# Mutations in a minibinder against a putative regulatory protein

Target, a putative regulatory protein: MAINDNINKILRDRDLKAWKLAKEIGVDSGNLYAILRGENKNPTIDTLIKIADYLDITLDELVGR

Starting minibinder: SEVKRMVRANKKLKREVERLLRKVRNESQRNTLQKLILILDDMIESLLDEEATDKERRELARIFRKDYRFFRREKRKAIREYLRQ

This is the structural model for those sequences.
């Protein structure tokens, strides 16, 4: 399962809006939405760590391993 | 109001994405369009969130323009695939 699929599923399951996630972790909202649409397939490791930390999941769970 | 106008624009794009999804058979293209529908639903709900500031709503409008450009590109891909058949 692709990274964007995993993030989208987690956001839906937790009723968490993407713009609020971006605000809370300090990433550009436009960059986050590009990740979610599958347009950006190579997010930086720093961005992935910020997402995983906020969601309290492992990087393996985030990337679908 | 401006919020209502933004919501209408997002809903209109969602309907266009749904129309294309009904015609597309390619699974990868279908998955891409389904994710865009989820994003547009998220954006509509976010525009209606009373806690969102004007600055945040302007950012959502900027993101909507990127969603629209992305859809236009995906639509062109879908049309090319159909004509190749």
């Amino acid at each position: 399962m692709a990274i964007n699929d995993n993030i989208n599923k987690i956001l839906r399951d937790r009723d968490l809006k993407a713009w609020k996630l971006a605000k809370e972790i300090g990433v550009d909202s436009g960059n986050l939405y590009a990740i979610l649409r599958g347009e950006n397939k190579n997010p930086t490791i720093d961005t992935l760590i910020k997402i995983a930390d906020y969601l309290d999941i492992t990087l393996d769970e985030l990337v679908g391993r | 109001s401006e919020v209502k106008r933004m919501v209408r624009a997002n809903k209109k794009l969602k309907r266009e994405v749904e129309r294309l999804l009904r015609k597309v058979r390619n699974e990868s293209q279908r998955n891409t369009l389904q994710k865009l529908i989820l994003i547009l639903d998220d954006m509509i709900e976010s525009l209606l969130d009373e806690e969102a500031t004007d600055k945040e709503r302007r950012e959502l409008a900027r993101i909507f323009r990127k969603d629209y450009r992305f859809f236009r590109r995906e639509k062109r891909k879908a049309i090319r695939e159909y004509l190749r058949q």

All structures and outcomes here are computed predictions, not verified by measurement.

## Around target Asp5 and Arg37

The K35S/D67S/F70Y mutant's predicted affinity for the target increases greatly. Binder Ser35 trades lysine's salt bridge with target Asp5 for hydrogen bonds to target Asn4 and Asp5, and rests against target Arg37. Binder Ser67 replaces a salt bridge to that arginine with a hydrogen bond, while binder Tyr70 keeps phenylalanine's contacts with target Arg37 and Glu39. Shorter side chains may let the helices sit closer, though no single mutation can be credited. All three are carried forward as the running best.

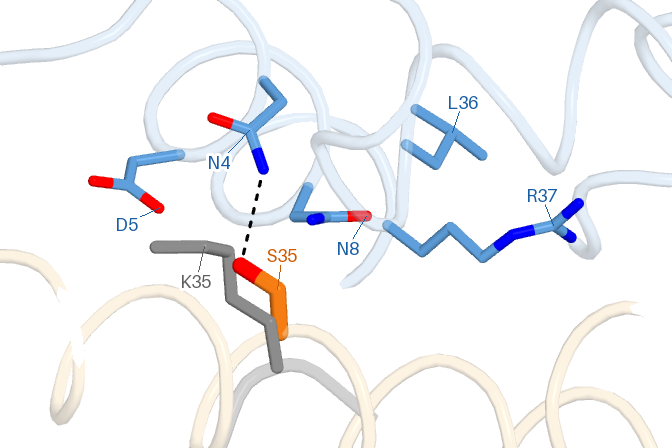
K35S, with the old side chain in gray, the new one in orange, and target residues including Asn4, Asp5 and Arg37 in blue. Each close-up shows one of several predicted models, with close polar atoms joined by dashes; the text follows the consensus of the predictions, so the two can differ.

## Around target Lys17 and Trp19

According to the prediction, E45D makes the binder no better or worse at holding the target. The shorter aspartate gives up a salt bridge with target Lys17 but also escapes the like charge of target Asp15. Binder Asp49 picks up the lysine, which may compensate. The mutation is not kept.

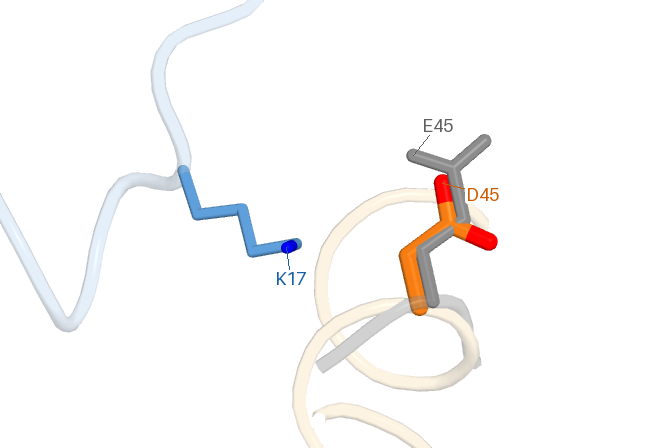
E45D beside target Lys17.

Against the running best, S46V is predicted to be weaker. Binder Ser46 hydrogen-bonds to target Trp19, whereas valine has no hydroxyl and only grazes the ring. The salt bridges from binder Asp49 and Glu51 to target Lys20 also disappear, so the serine may help position the neighboring loop.

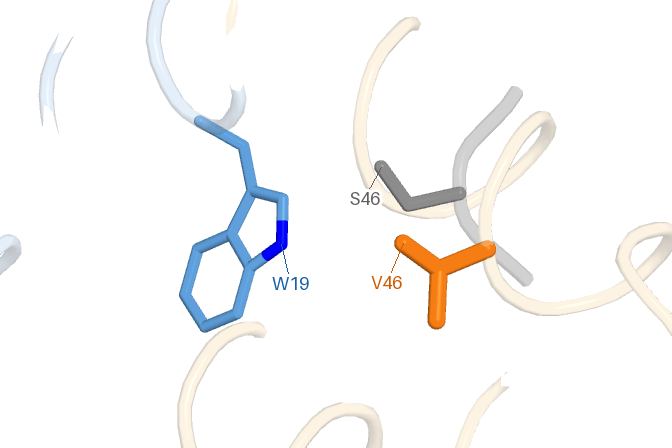
S46V beside target Trp19, with the old binder laid onto the new pose.

The E45D/K66R mutant's computed affinity is maintained, and the running best stands. Binder Asp45 again falls short of a salt bridge with target Lys17. Binder Arg66, like the lysine it replaces, hardly reaches target Arg37.

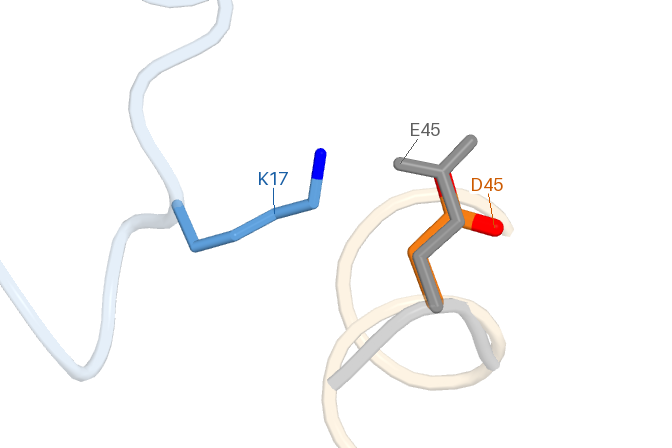
E45D in the double mutant, beside target Lys17.

In the model, E45L/E59G/L60V makes the binder far worse at holding the target. Binder Leu45 cannot pair with the charge of target Lys17, binder Gly59 loses a hydrogen bond to target Ser29, and binder Val60 meets target Trp19 instead of Tyr33. Glycine may also destabilize the helix, but these effects cannot be separated.

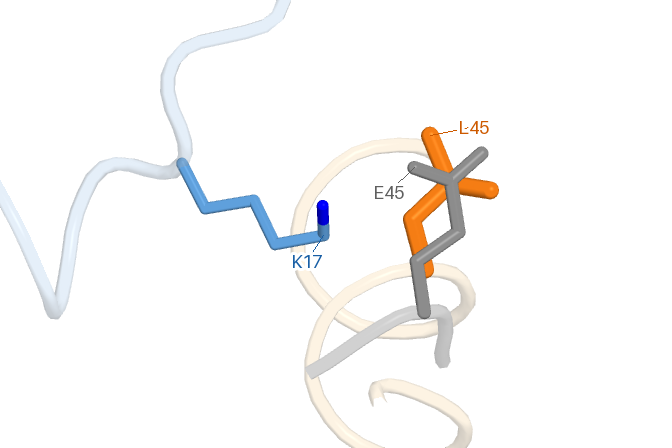
E45L beside target Lys17.

## From target Asn8 and Arg12 across to Trp19

Compared with the running best, L38F/I39V gives stronger predicted binding, and both mutations are kept. The partners do not change: binder residue 38 lies against target Asn8 and Arg12, and binder residue 39 against target Tyr33, Leu36 and Arg37. A broad ring beside a smaller hydrophobic side chain may fit this surface better, although the contacts alone do not explain the gain.

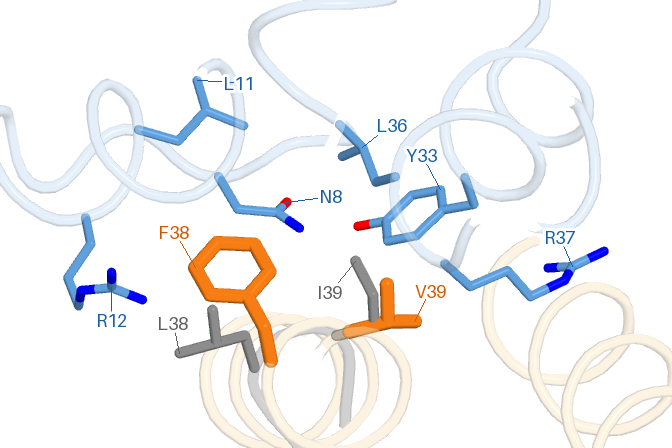
L38F and I39V among target Asn8, Leu11, Arg12, Tyr33, Leu36 and Arg37.

The S35K/F38L/Y70F mutant's predicted affinity decreases sharply. Binder Lys35 regains its salt bridge with target Asp5 at the cost of serine's hydrogen bonds, and binder Leu38 only brushes target Asn8 and Arg12. Binder Phe70 retains its partners, but binder Val39 loses target Tyr33 and Arg37. This suggests that a close fit along the binder's second helix matters more than the restored charge pair.

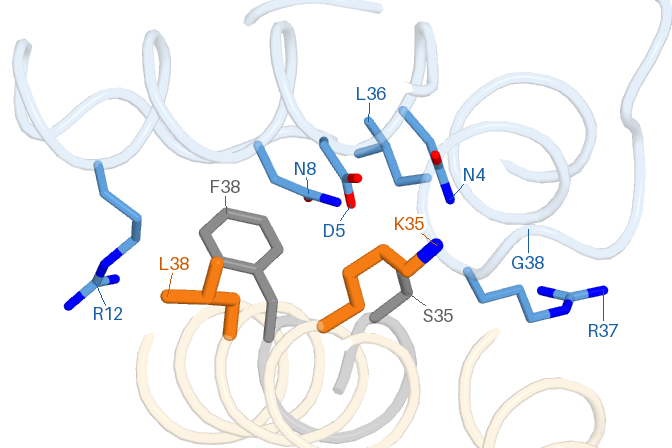
S35K and F38L near target Asn4, Asp5, Asn8, Arg12 and Arg37.

E56W/E59Y is expected to make the binder worse at holding the target. Binder Trp56 touches target Trp19 and Ser29 but forfeits glutamate's salt bridge with target Lys23. Binder Tyr59 loses the hydrogen bond to target Ser29 and finds no lasting partner. Aromatic bulk apparently does not repay the lost polar interactions.

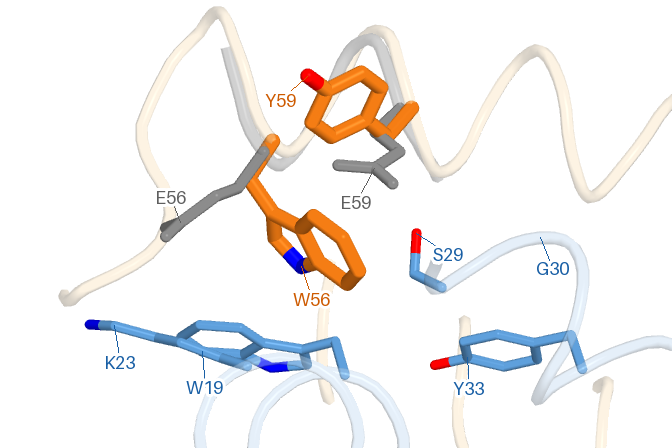
E56W and E59Y near target Trp19, Lys23 and Ser29.

S46V/Y70F and the running best are predicted to be about equivalent, so neither mutation is adopted. Binder Phe70 still lies against target Arg37 and Glu39, suggesting that the ring matters more than the hydroxyl. Binder Val46 again costs the hydrogen bond to target Trp19 and the loop's salt bridges to target Lys20. This time, however, it packs against the tryptophan, which may offset the loss.

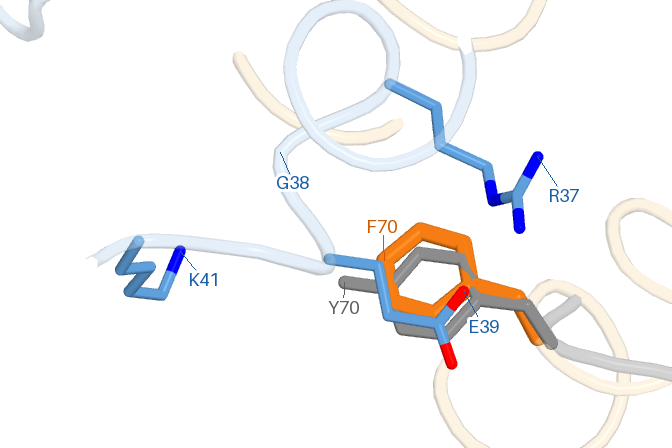
Y70F near target Arg37, Gly38, Glu39 and Lys41.

## Around target Tyr33, Leu36 and Arg37

The T32Y/L36D mutant's modelled affinity decreases. Binder Tyr32 makes no stable contact, and binder Asp36, despite its opposite charge, scarcely meets target Arg37, where leucine packed. Binder Ser35 and Val39 also lose that arginine, which seems to favor nonpolar contact from this side.

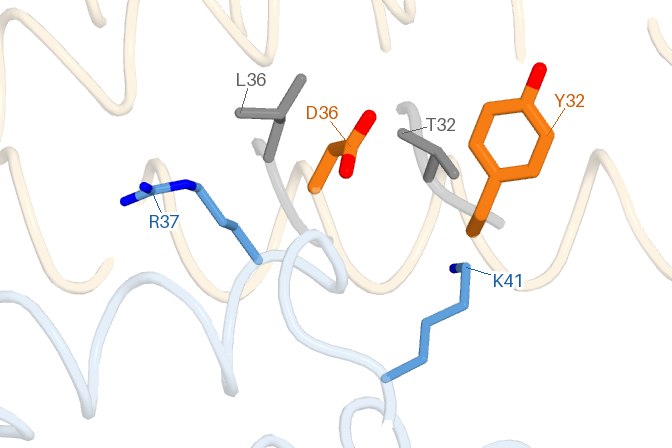
T32Y and L36D near target Arg37 and Lys41.

According to the prediction, V39R makes the binder much worse at holding the target. The new arginine leaves valine's site on target Tyr33, Leu36 and Arg37 and hydrogen-bonds to target Asn8. The binder shifts, disrupting contacts made by its Ser35 and Phe38. A long, charged side chain probably cannot fit this largely nonpolar site.

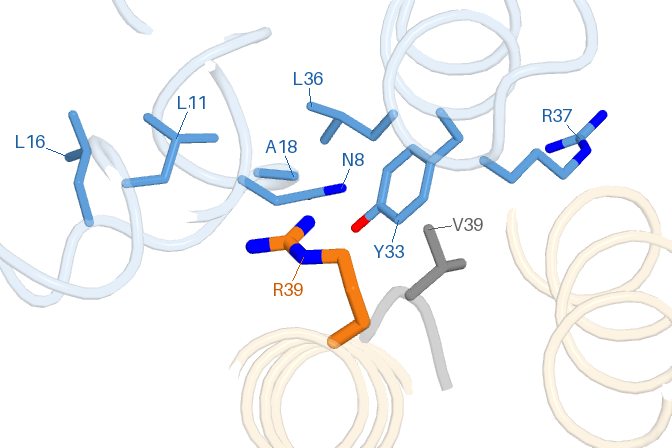
V39R among target residues including Asn8, Tyr33, Leu36 and Arg37.

Relative to the running best, D49Q/E59H/Y70K is computed to be far weaker. It replaces the binder side chains that form a salt bridge with target Lys20, hydrogen-bond to target Ser29, and cover target Arg37 and Glu39. The model finds no reliable placement for this mutant, so its new contacts are unknown.

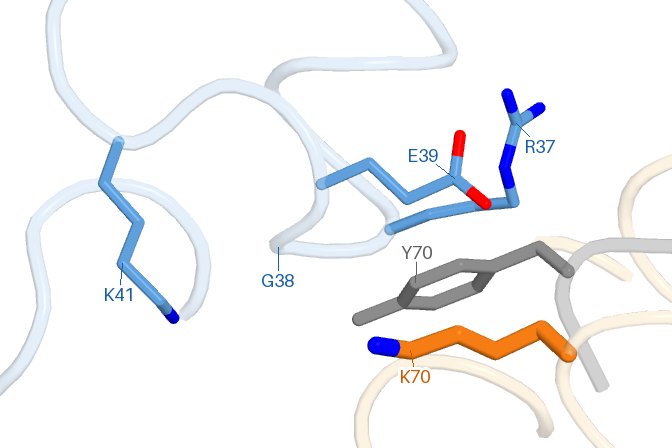
Y70K with target Arg37, Gly38, Glu39 and Lys41.

The F38N/V39L mutant's predicted affinity falls. Binder Asn38 keeps target Arg12 but loses target Asn8, while binder Leu39 retains valine's partners. Binder Ser35 loses its hydrogen bond to target Asn4, and binder Met43 leaves target Tyr33. Removing the ring while enlarging its neighbor may seat the helix less well.

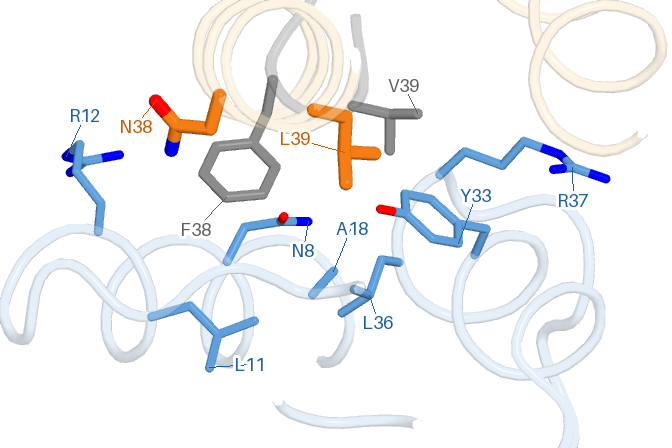
F38N and V39L near target Asn8, Arg12, Tyr33, Leu36 and Arg37.

By the model's estimate, L36R/D42L/E56Q leaves the binder far worse at holding the target. The replaced residues supply packing against target Arg37, hydrogen bonds to target Ala18 and Tyr33, and a salt bridge with target Lys23. No dependable complex emerges, and this mutant cannot show which loss matters most.

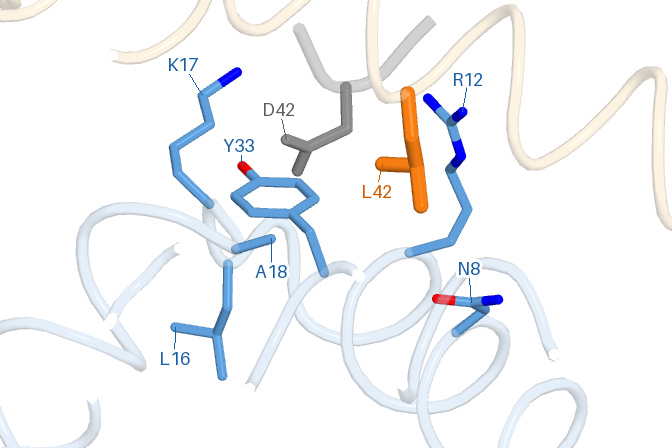
D42L with target residues including Lys17, Ala18 and Tyr33.

Against the running best, F71L is predicted to be stronger, and it is carried forward. Binder Phe71 has no persistent target contact, and leucine only skims target Arg37, so the benefit is probably indirect. Binder Phe64 gains contact with target Tyr33 as binder Val39 loses it. Binder Ser35 moves a hydrogen bond from target Asn4 to Asn8 and leaves target Arg37, consistent with the helices settling differently.

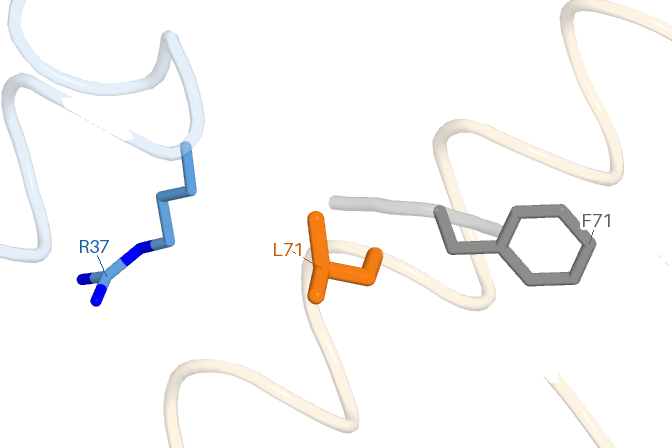
F71L near target Arg37, with the old binder laid onto the new pose.

## Around target Asp28

The N10L/T32S/E59R mutant's computed affinity decreases greatly. Binder Arg59 turns a like-charge encounter with target Asp28 into a salt bridge, while binder Leu10 and Ser32 make no lasting target contact. Elsewhere, binder Ser35 loses its hydrogen bond to target Asn8, and binder Ile63 leaves target Tyr33. These indirect losses may contribute, as the mutated residues' own contacts do not explain the drop.

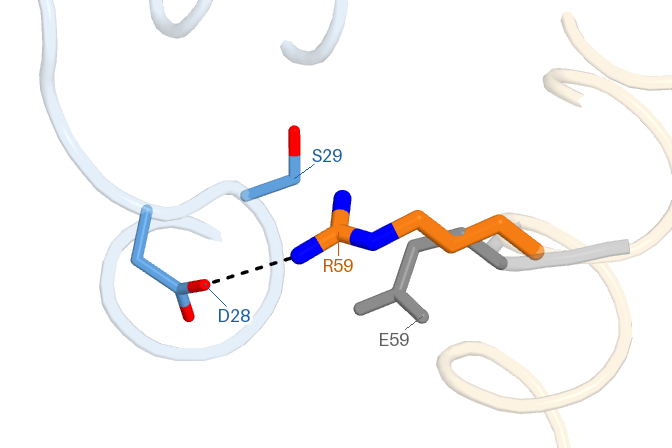
E59R beside target Asp28 and Ser29.

L21F/E59R is predicted to make the binder no better or worse at holding the target, and is not kept. Binder Arg59 again pairs with target Asp28, and binder Phe21 does not engage the target. The salt bridge thus brings no evident gain in either setting, and the preceding drop probably involves N10L or T32S.

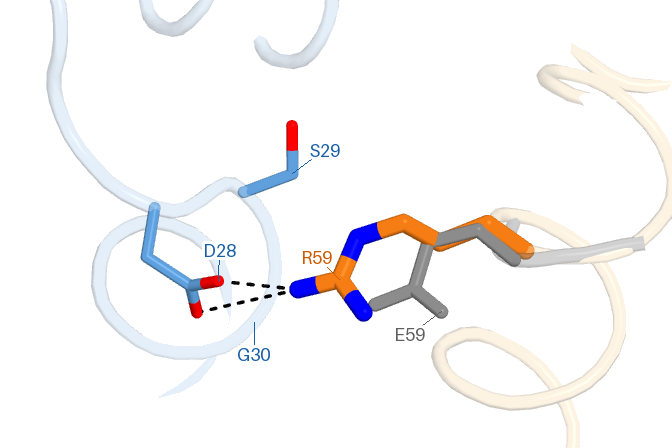
E59R near target Asp28, Ser29 and Gly30.

## Either side of target Tyr33

Compared with the running best, D42L gives far weaker predicted binding. Binder Asp42 hydrogen-bonds to target Tyr33 and to the backbone of target Ala18, whereas leucine merely rests against the alanine. Binder Ser35 and Val39 also lose their respective contacts with target Asn8 and Leu36. Since this mutation stands alone, it points to the aspartate as a polar anchor.

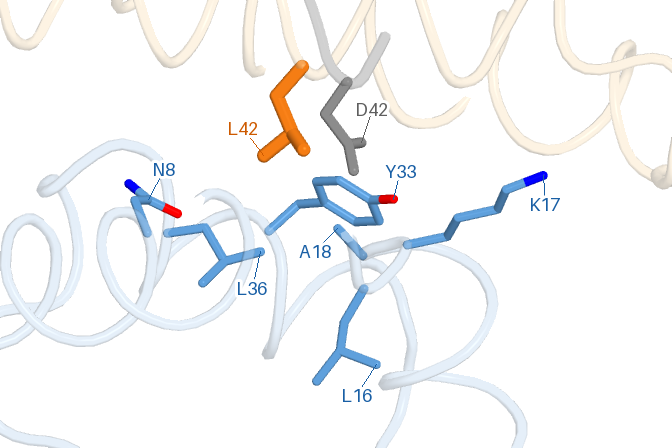
D42L among target residues including Asn8, Ala18, Tyr33 and Leu36.

The F64Y/S67T mutant's predicted affinity drops steeply. Binder Tyr64 loses phenylalanine's contact with target Tyr33, while binder Thr67 keeps the hydrogen bond to target Arg37 and adds packing. Other binder residues gain contacts, but binder Asp42 stops packing against target Tyr33 and binder Ser35 loses its bond to target Asn8. The extra hydroxyl, the extra methyl or both may disturb a close fit.

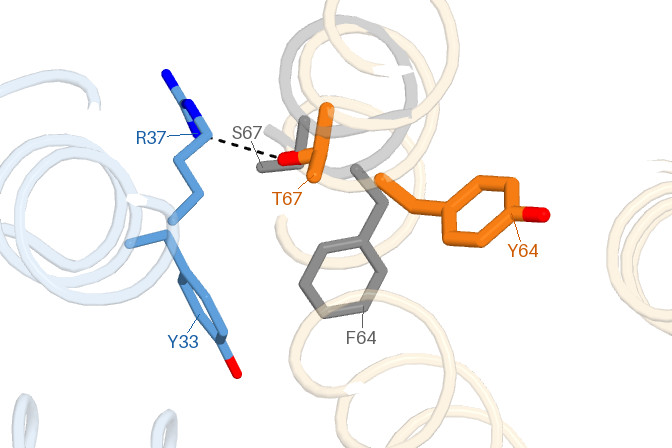
F64Y and S67T beside target Tyr33 and Arg37.

## The whole interface

The best design overall carries K35S, L38F, I39V, D67S, F70Y and F71L, and is predicted to bind far more strongly than the starting minibinder.

Final sequence: SEVKRMVRANKKLKREVERLLRKVRNESQRNTLQSLIFVLDDMIESLLDEEATDKERRELARIFRKSYRYLRREKRKAIREYLRQ

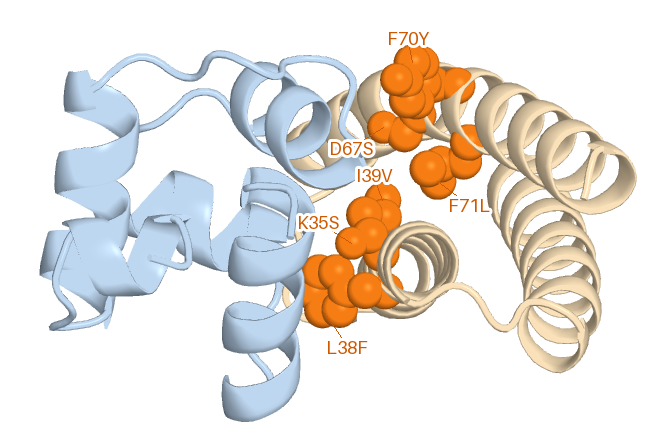
The final complex, with the target in pale blue, the binder in pale orange, and side chains that differ from the start as orange spheres.

On the binder's second helix, the predictions favor a small hydrogen-bonding residue at 35 facing target Asp5 and Asn8, an aromatic ring at 38 over target Asn8, Leu11 and Arg12, and a compact hydrophobic residue at 39 against target Leu36. They strongly favor keeping binder Asp42, which links target Ala18 and Tyr33.

On the third helix, they favor binder Ile63 and Phe64 against target Tyr33, Ser67 and an aromatic residue at 70 against target Arg37, and leucine at 71. Toward the binder's loop, the preferred design retains Ser46 on target Trp19 and acidic residues at 49, 51 and 56 facing target Lys20 and Lys23. Binder positions 45, 59 and 66 tolerate some substitutions. Many of these preferences rest on combined mutations, with the clearest individual evidence at binder positions 39, 42 and 71.

The predictions disfavor a long, charged residue at binder position 39 and a hydrophobic replacement at 42. They also argue against giving up close packing or hydrogen bonds merely to gain a salt bridge.